A protein surface made mostly of hydrocarbon side chains poses an awkward chemical problem. Burying it away from water is favorable, but it offers few directional bonds to hold a partner in register. The helical site on this target, a BTB domain-containing protein from the grasses (Poaceae), is such a surface, with some polar residues mixed in.

Target sequence: MKEGKEDMKPEVFKALLRFAYTGLLPETRKDQDVTCQHLLVAADRYGMRRLKLICEEKLCECINVGSAAIVLALAEQHRCEGLKKACFDFLAAPANLRAVVATEGFQHLSRSCPSLMAEVITMSLGIS

Starting minibinder, 65 residues: NFYKRKMPPSELIFEGLKVLKEFYQQQKRNGKPFTEKGLRKYMKENDFSEDMKKFLLFSFDLFMQ

A model of the two together, with the target as the first chain:
């Protein structure tokens, strides 16, 4: 089988190969959340369910103002229900919502993802 | 100067969500339905900016789908 490294950064490809052969991911540095996002996408693309769940868990642990909109969009696109819930839990705090909607990522999401925008509106109205 | 305080897009979203929530809660307290006609009346009563009115209608339409 030809492992595709097209459209993939070398560090993401190396992590994907290491996991395939060893079942292990190295400890994630604080500045590696983008790598974990790329790993989530790759894991979903190649049907690596265990890796995908590990990436979801790691991303849940590092949701912040700068990443929330990006991670929410990824969670919707790749059908990551647990990660999506974690993003909405983060947004449920009014201070976090205020900060996240000010980001470029959220402004893009509000225009490009009507379904997610509808869910954000539903949450903001207090409808469970 | 009022026009110098025109909201940037990022502030418009948060304030718009807040306004929509206030309208929703008002309609709920008054036993009235959450409708576009009601929202347009609310917007007229509050003299919102054109950008705010567009956001509120956009958000309402998404919610009601």
């Amino acid at each position: 089988m030809k492992e595709g490294k097209e459209d993939m950064k070398p560090e993401v490809f190396k992590a994907l190969l290491r996991f395939a052969y060893t079942g292990l991911l190295p400890e994630t540095r604080k500045d590696q959340d983008v790598t974990c996002q790329h790993l989530l996408v790759a894991a979903d693309r190649y049907g690596m369910r265990r890796l995908k769940l590990i990436c979801e868990e790691k991303l849940c642990e590092c949701i912040n103002v700068g990443s929330a909109a990006i991670v929410l969009a990824l969670a919707e696109q790749h059908r990551c229900e647990g990660l999506k819930k974690a993003c909405f839990d983060f947004l449920a705090a009014p201070a976090n919502l205020r900060a996240v909607v000010a980001t470029e990522g959220f402004q893009h999401l509000s225009r490009s993802c009507p379904s997610l925008m509808a869910e954000v509106i539903t949450m903001s109205l207090g409808i469970s | 100067n009022f026009y110098k305080r025109k909201m940037p897009p990022s502030e418009l979203i948060f304030e718009g969500l807040k306004v929509l929530k206030e309208f929703y809660q008002q309609q709920k307290r008054n036993g009235k339905p959450f409708t576009e006609k009601g929202l347009r009346k609310y917007m007229k009563e509050n003299d919102f900016s054109e950008d705010m009115k567009k956001f509120l209608l956009f958000s309402f339409d998404l919610f009601m789908q």

Each design edits the working design, meaning the best so far. All structures and outcomes here come from computation, not from experiment.

## Design 1: S10I

Problem: Ser10, in the binder's first helix, rests against the target's Ala102. What does isoleucine do here?

Solution: The design is predicted to bind far worse and is dropped. It has no reliable pose, but a branched side chain may be too bulky here.

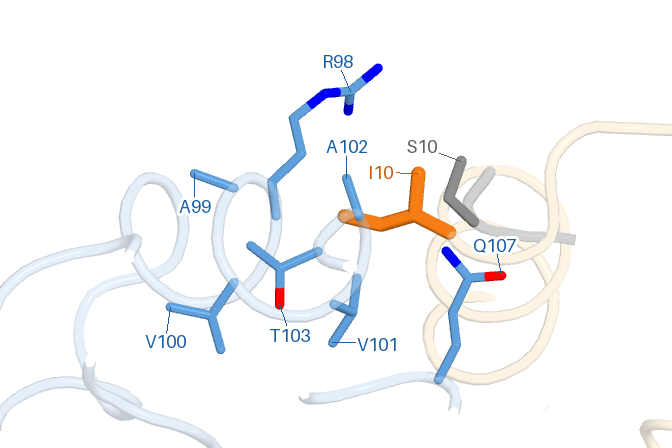
S10I overlaid on the earlier pose near target Val101 and Ala102, with the old side chain gray, the new one orange and target residues blue. Here and below, any dashes link polar atoms that lie close in one sampled model; a bond that most other predictions lack is treated as absent in the text.

## Design 2: F14M

Problem: Binder Phe14 lies against target Leu97, Arg98 and Val101. How does flexible methionine compare?

Solution: It is predicted to bind worse, so Phe14 stays. The new contacts are uncertain; a slender chain probably covers this patch less well than a ring.

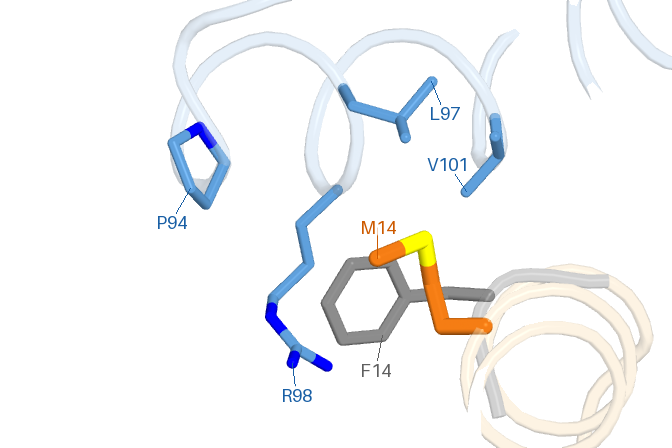
F14M beside target Leu97, Arg98 and Val101.

## Design 3: I13K

Problem: Binder Ile13 nestles against target Val101, Phe106 and Gln107. What happens with lysine?

Solution: Predicted binding is far worse, and Ile13 remains. No dependable pose emerges, plausibly because burying a charge against valine and phenylalanine is costly.

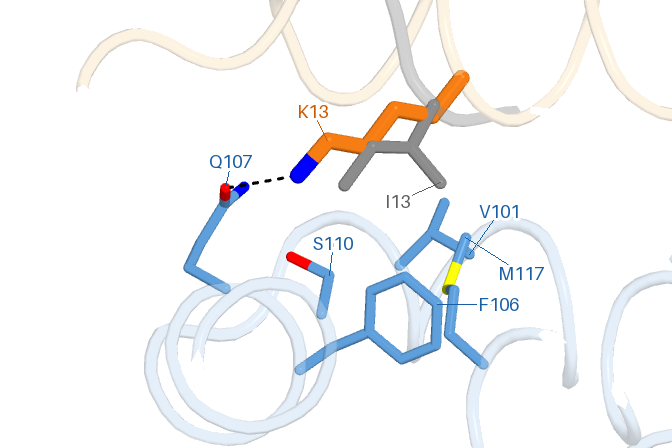
I13K near target Val101, Phe106 and Gln107.

## Design 4: F14D

Problem: Binder Phe14 touches the target's positive Arg98 as well as Leu97 and Val101. How does negative aspartate fare?

Solution: This design is predicted to bind far worse and is discarded. Its placement is unresolved, but any attraction to arginine seems unable to repay the lost nonpolar contact.

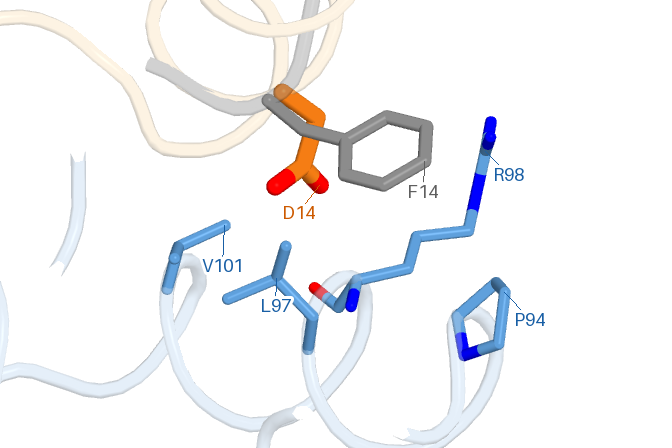
F14D overlaid on the earlier pose, with target Leu97, Arg98 and Val101.

## Design 5: E15R

Problem: Binder Glu15 only grazes target Arg98. What follows from reversing its charge?

Solution: With arginine, the binder is predicted to bind worse, so Glu15 stays. Repulsion from Arg98 is a reasonable guess, though there is no trustworthy pose to check.

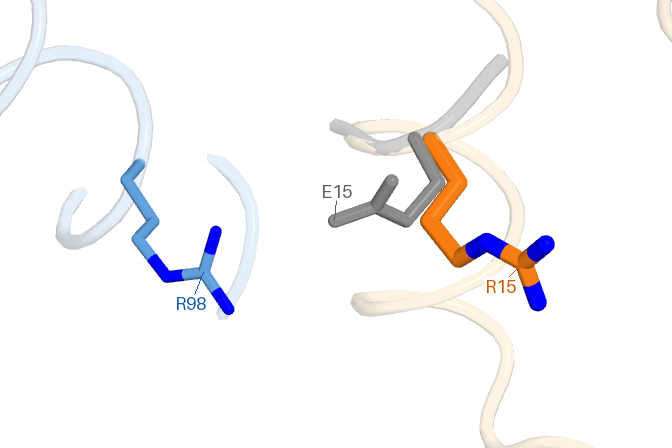
E15R next to target Arg98.

## Design 6: M52F/S59A

Problem: In the binder's third helix, Met52 makes no lasting target contact, while Ser59 touches target Ile121. What do phenylalanine and alanine do together?

Solution: The pair is predicted to bind worse and is set aside. Ala59 still meets Ile121, Phe52 finds no steady partner, and binder Tyr24 loses contact with target Leu125. The helices may shift, but neither edit can be singled out.

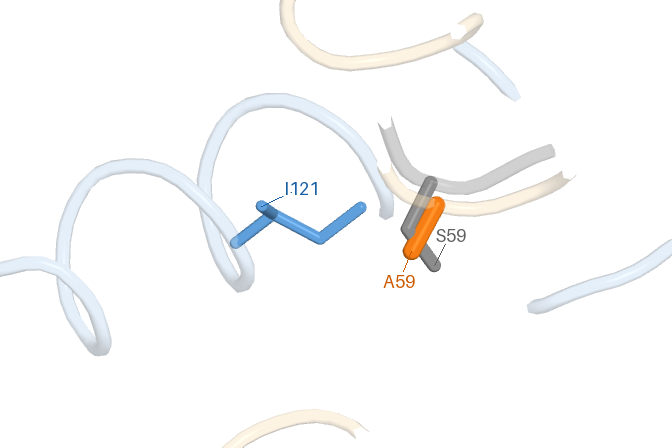
S59A beside target Ile121.

## Design 7: L20T

Problem: Binder Leu20 leans on target Leu125. What is the effect of smaller, more polar threonine?

Solution: Leu20 is retained, as the variant is predicted to bind far worse. Its pose is uncertain; threonine may fall short of Leu125, and it is also less suited to a helix.

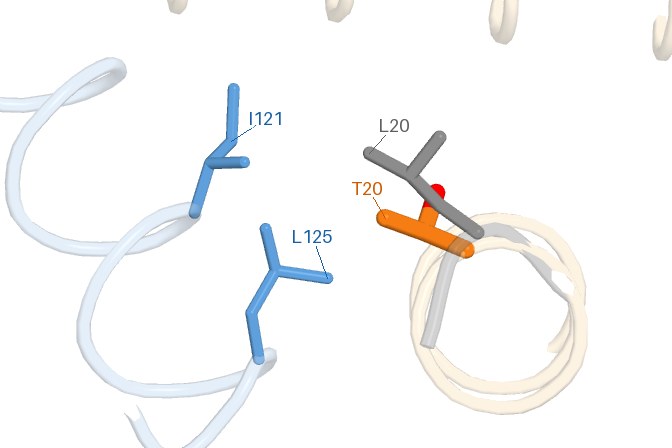
L20T overlaid on the earlier pose, near target Ile121 and Leu125.

## Design 8: F14W

Problem: Binder Phe14 covers target Leu97, Arg98 and Val101. What changes with tryptophan's double ring?

Solution: The result is predicted to bind better and becomes the working design. Trp14 touches the same residues, while binder Leu17 loses contact with target Ser124. A broader aromatic face likely covers the patch more fully, consistent with the methionine and aspartate results.

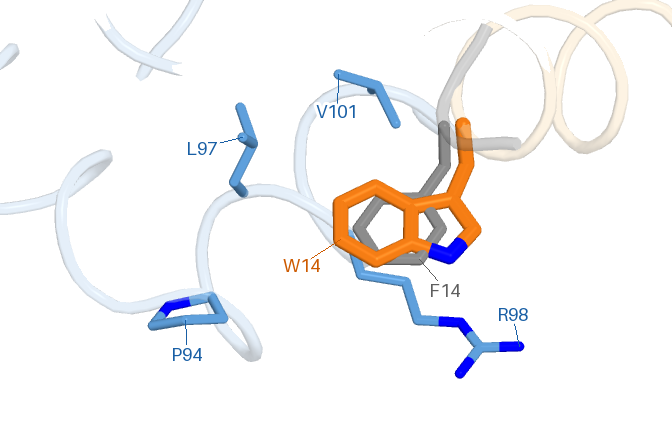
F14W against target Leu97, Arg98 and Val101.

## Design 9: W14E/K21L

Problem: Binder Trp14 sits on target Leu97, Arg98 and Val101, and binder Lys21 on target Leu125. What if one position gains a charge and the other loses one?

Solution: The design is predicted to bind far worse, and neither edit is kept. No clear pose forms. Glu14 may share aspartate's difficulty on this patch, although Leu21 could contribute.

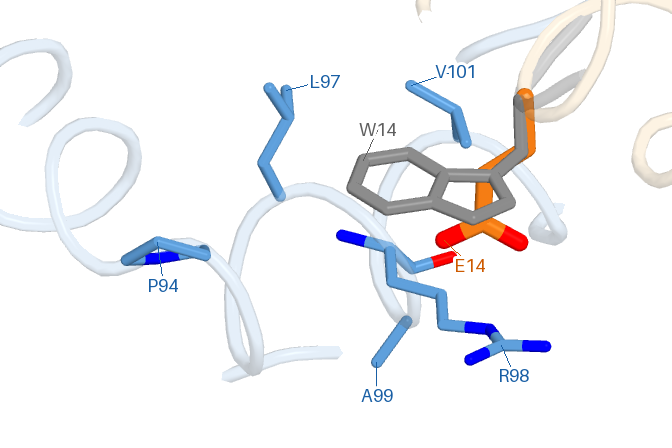
W14E overlaid on the earlier pose, with target Leu97, Arg98 and Val101.

## Design 10: P9L/F34I

Problem: Binder Pro9 brushes target Gln107, and the binder's loop residue Phe34 has no steady target contact in the working design. How do leucine and isoleucine compare?

Solution: Binding is predicted to be far worse, so both are dropped. The binder cannot be placed reliably, and the sparse original contacts do not explain the loss.

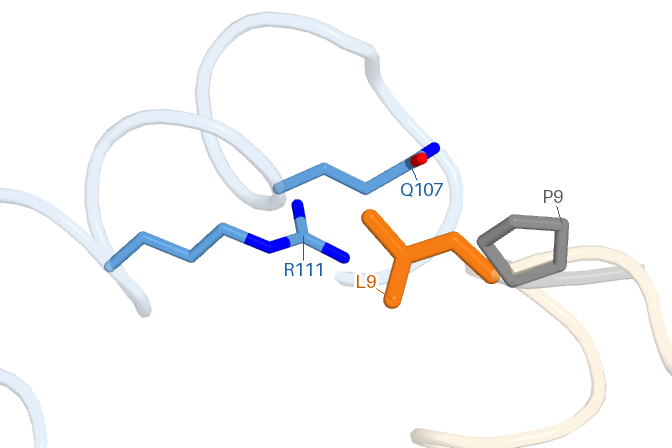
P9L overlaid on the earlier pose, near target Gln107 and Arg111.

## Design 11: Y42F/S59A

Problem: Tyr42, in the binder's second helix, has no lasting target contact, and binder Ser59 meets target Ile121. What happens when each loses its hydroxyl?

Solution: This version is predicted to bind better, and both edits join the working design. Ala59 keeps the Ile121 contact and Phe42 gains none, so contacts do not explain the gain. Alanine may suit the helix and its nonpolar neighbor, but it also appeared in Design 6 and cannot take sole credit.

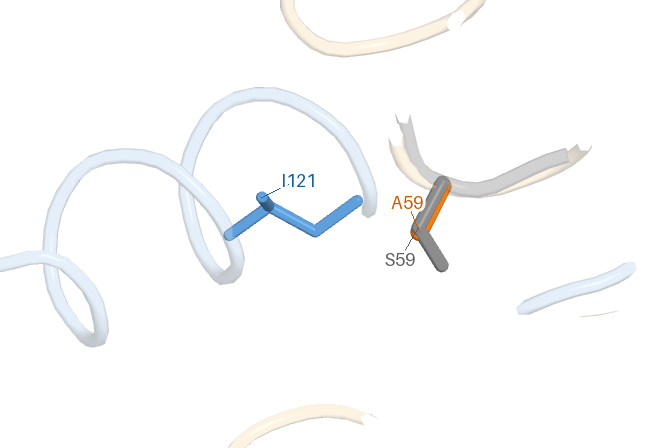
S59A with target Ile121.

## Design 12: Y24R/L62Q

Problem: Binder Tyr24 contacts target Leu125 and Ile127, while binder Leu62 sits among target Pro114, Met117, Ala118 and Ile121. How do arginine and glutamine fare?

Solution: Together they give a design predicted to bind far worse, which is discarded. It lacks a convincing pose. Both edits bring strongly polar groups to nonpolar surfaces, and either could be responsible.

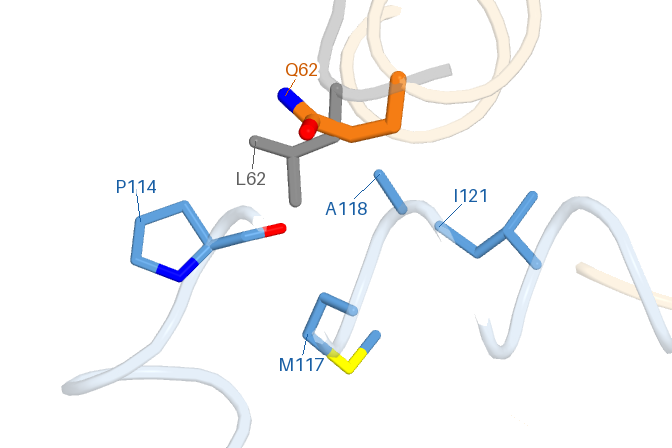
L62Q among target Pro114, Met117, Ala118 and Ile121.

## Design 13: K21R/A59I

Problem: Binder Lys21 touches target Leu125, and binder Ala59 touches target Ile121. What comes of enlarging both?

Solution: The working design stands, because this one is predicted to bind far worse. Its contacts are unresolved. Isoleucine may crowd Ile121 where serine and alanine fit, but arginine's part cannot be separated.

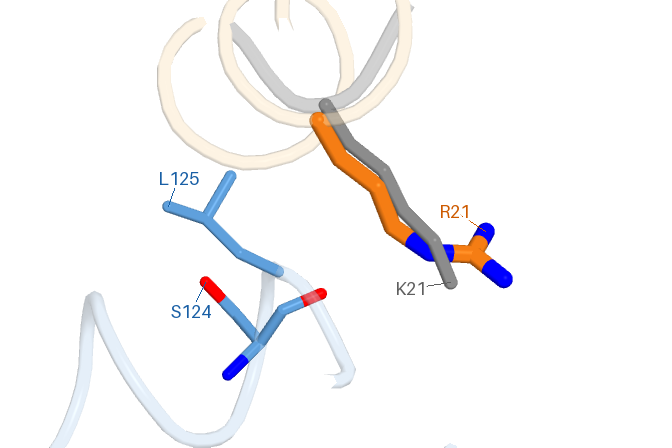
K21R near target Ser124 and Leu125.

## Design 14: L62A/F63M

Problem: Binder Leu62 meets target Pro114, Met117, Ala118 and Ile121; binder Phe63 meets target Ile121, Thr122, Leu125 and Ile127. What do smaller nonpolar residues do?

Solution: The prediction is for far worse binding, and both edits are dropped. No firm pose appears; trimming these neighbors together probably sacrifices too much buried surface.

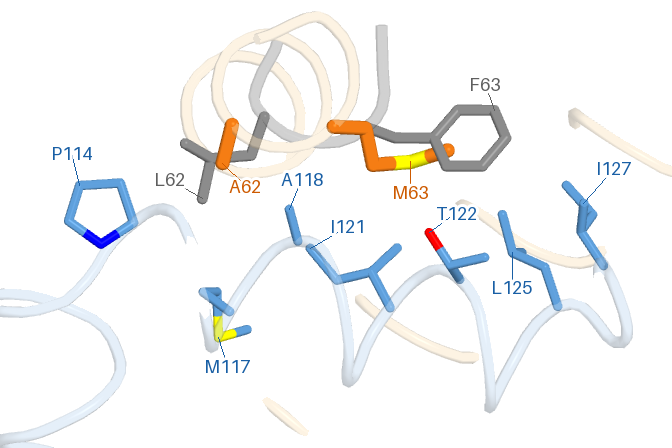
L62A/F63M with target Met117, Ile121, Thr122 and Leu125.

## Design 15: F63H

Problem: Binder Phe63 lies across target Ile121, Thr122, Leu125 and Ile127. How does histidine's polar ring compare?

Solution: It is predicted to bind better and enters the working design. His63 gives up Ile121 and Ile127, still touches Thr122 and Leu125, and forms a hydrogen bond to Thr122. Binder Phe34 also gains contact with Leu125. Pairing with the threonine hydroxyl while retaining a ring likely outweighs the lost packing.

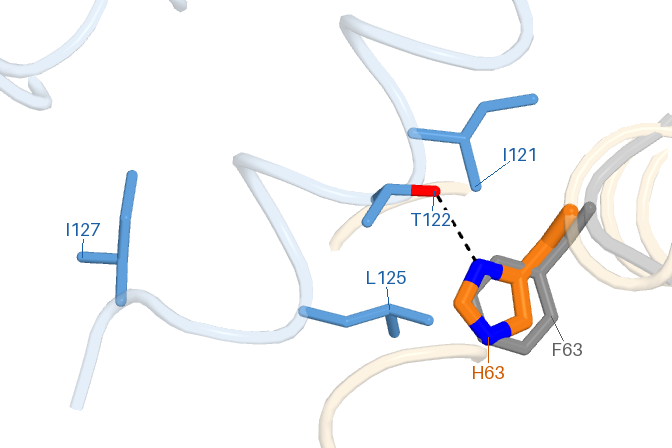
F63H beside target Ile121, Thr122, Leu125 and Ile127.

## Design 16: N1S/G38A

Problem: Neither Asn1 at the binder's tip nor Gly38 in its second helix steadily touches the target. What do serine and alanine change?

Solution: The variant is predicted to bind worse and is not kept. Neither new residue makes a lasting target contact, so the interface offers no explanation.

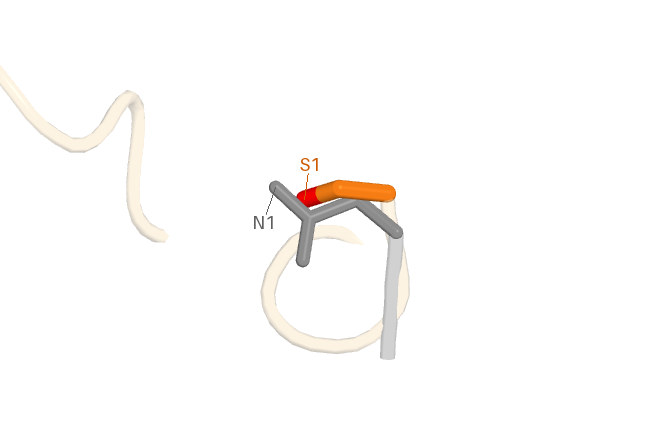
N1S, with no target residue close enough to show.

## What this target wants

The best design overall is Design 15, which carries F14W/Y42F/S59A/F63H and is predicted to bind far better than the start, with a confidently modelled interface.

Final sequence: NFYKRKMPPSELIWEGLKVLKEFYQQQKRNGKPFTEKGLRKFMKENDFSEDMKKFLLFAFDLHMQ

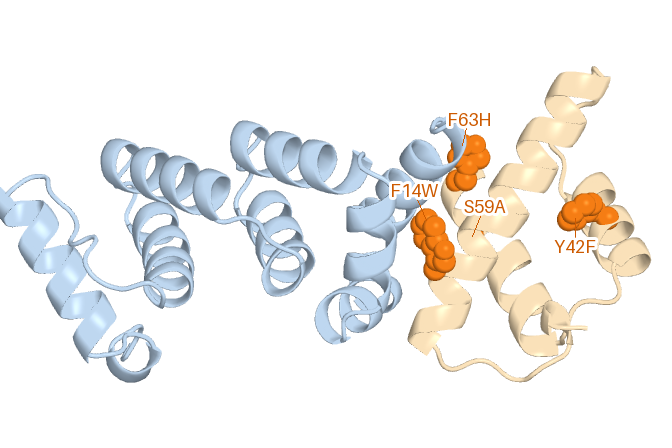
The final complex, with the target pale blue, the binder pale orange and side chains that differ from the start as orange spheres.

On the binder's first helix, the predictions favor a broad aromatic at position 14, with tryptophan the best tried against target Leu97, Arg98 and Val101. They also favor small Ser10, nonpolar Ile13 and Leu20, and glutamate over arginine at position 15. Binder Leu17 covers target Ile121, while binder Lys21, Tyr24 and the loop's Phe34 join Leu20 around target Leu125.

On the third helix, binder Phe55 and Leu62 cover the nonpolar stretch around target Met117, and binder His63 supplies a hydrogen bond to target Thr122. A small residue at binder position 59 and leucine at 62 appear preferable, though that evidence comes only from paired edits.

The predictions argue against charge at binder positions 13 and 14, branched bulk at 10, and shorter or more polar replacements for the leucines at 20 and 62. They favor close nonpolar packing, with a polar ring where the target offers it a partner.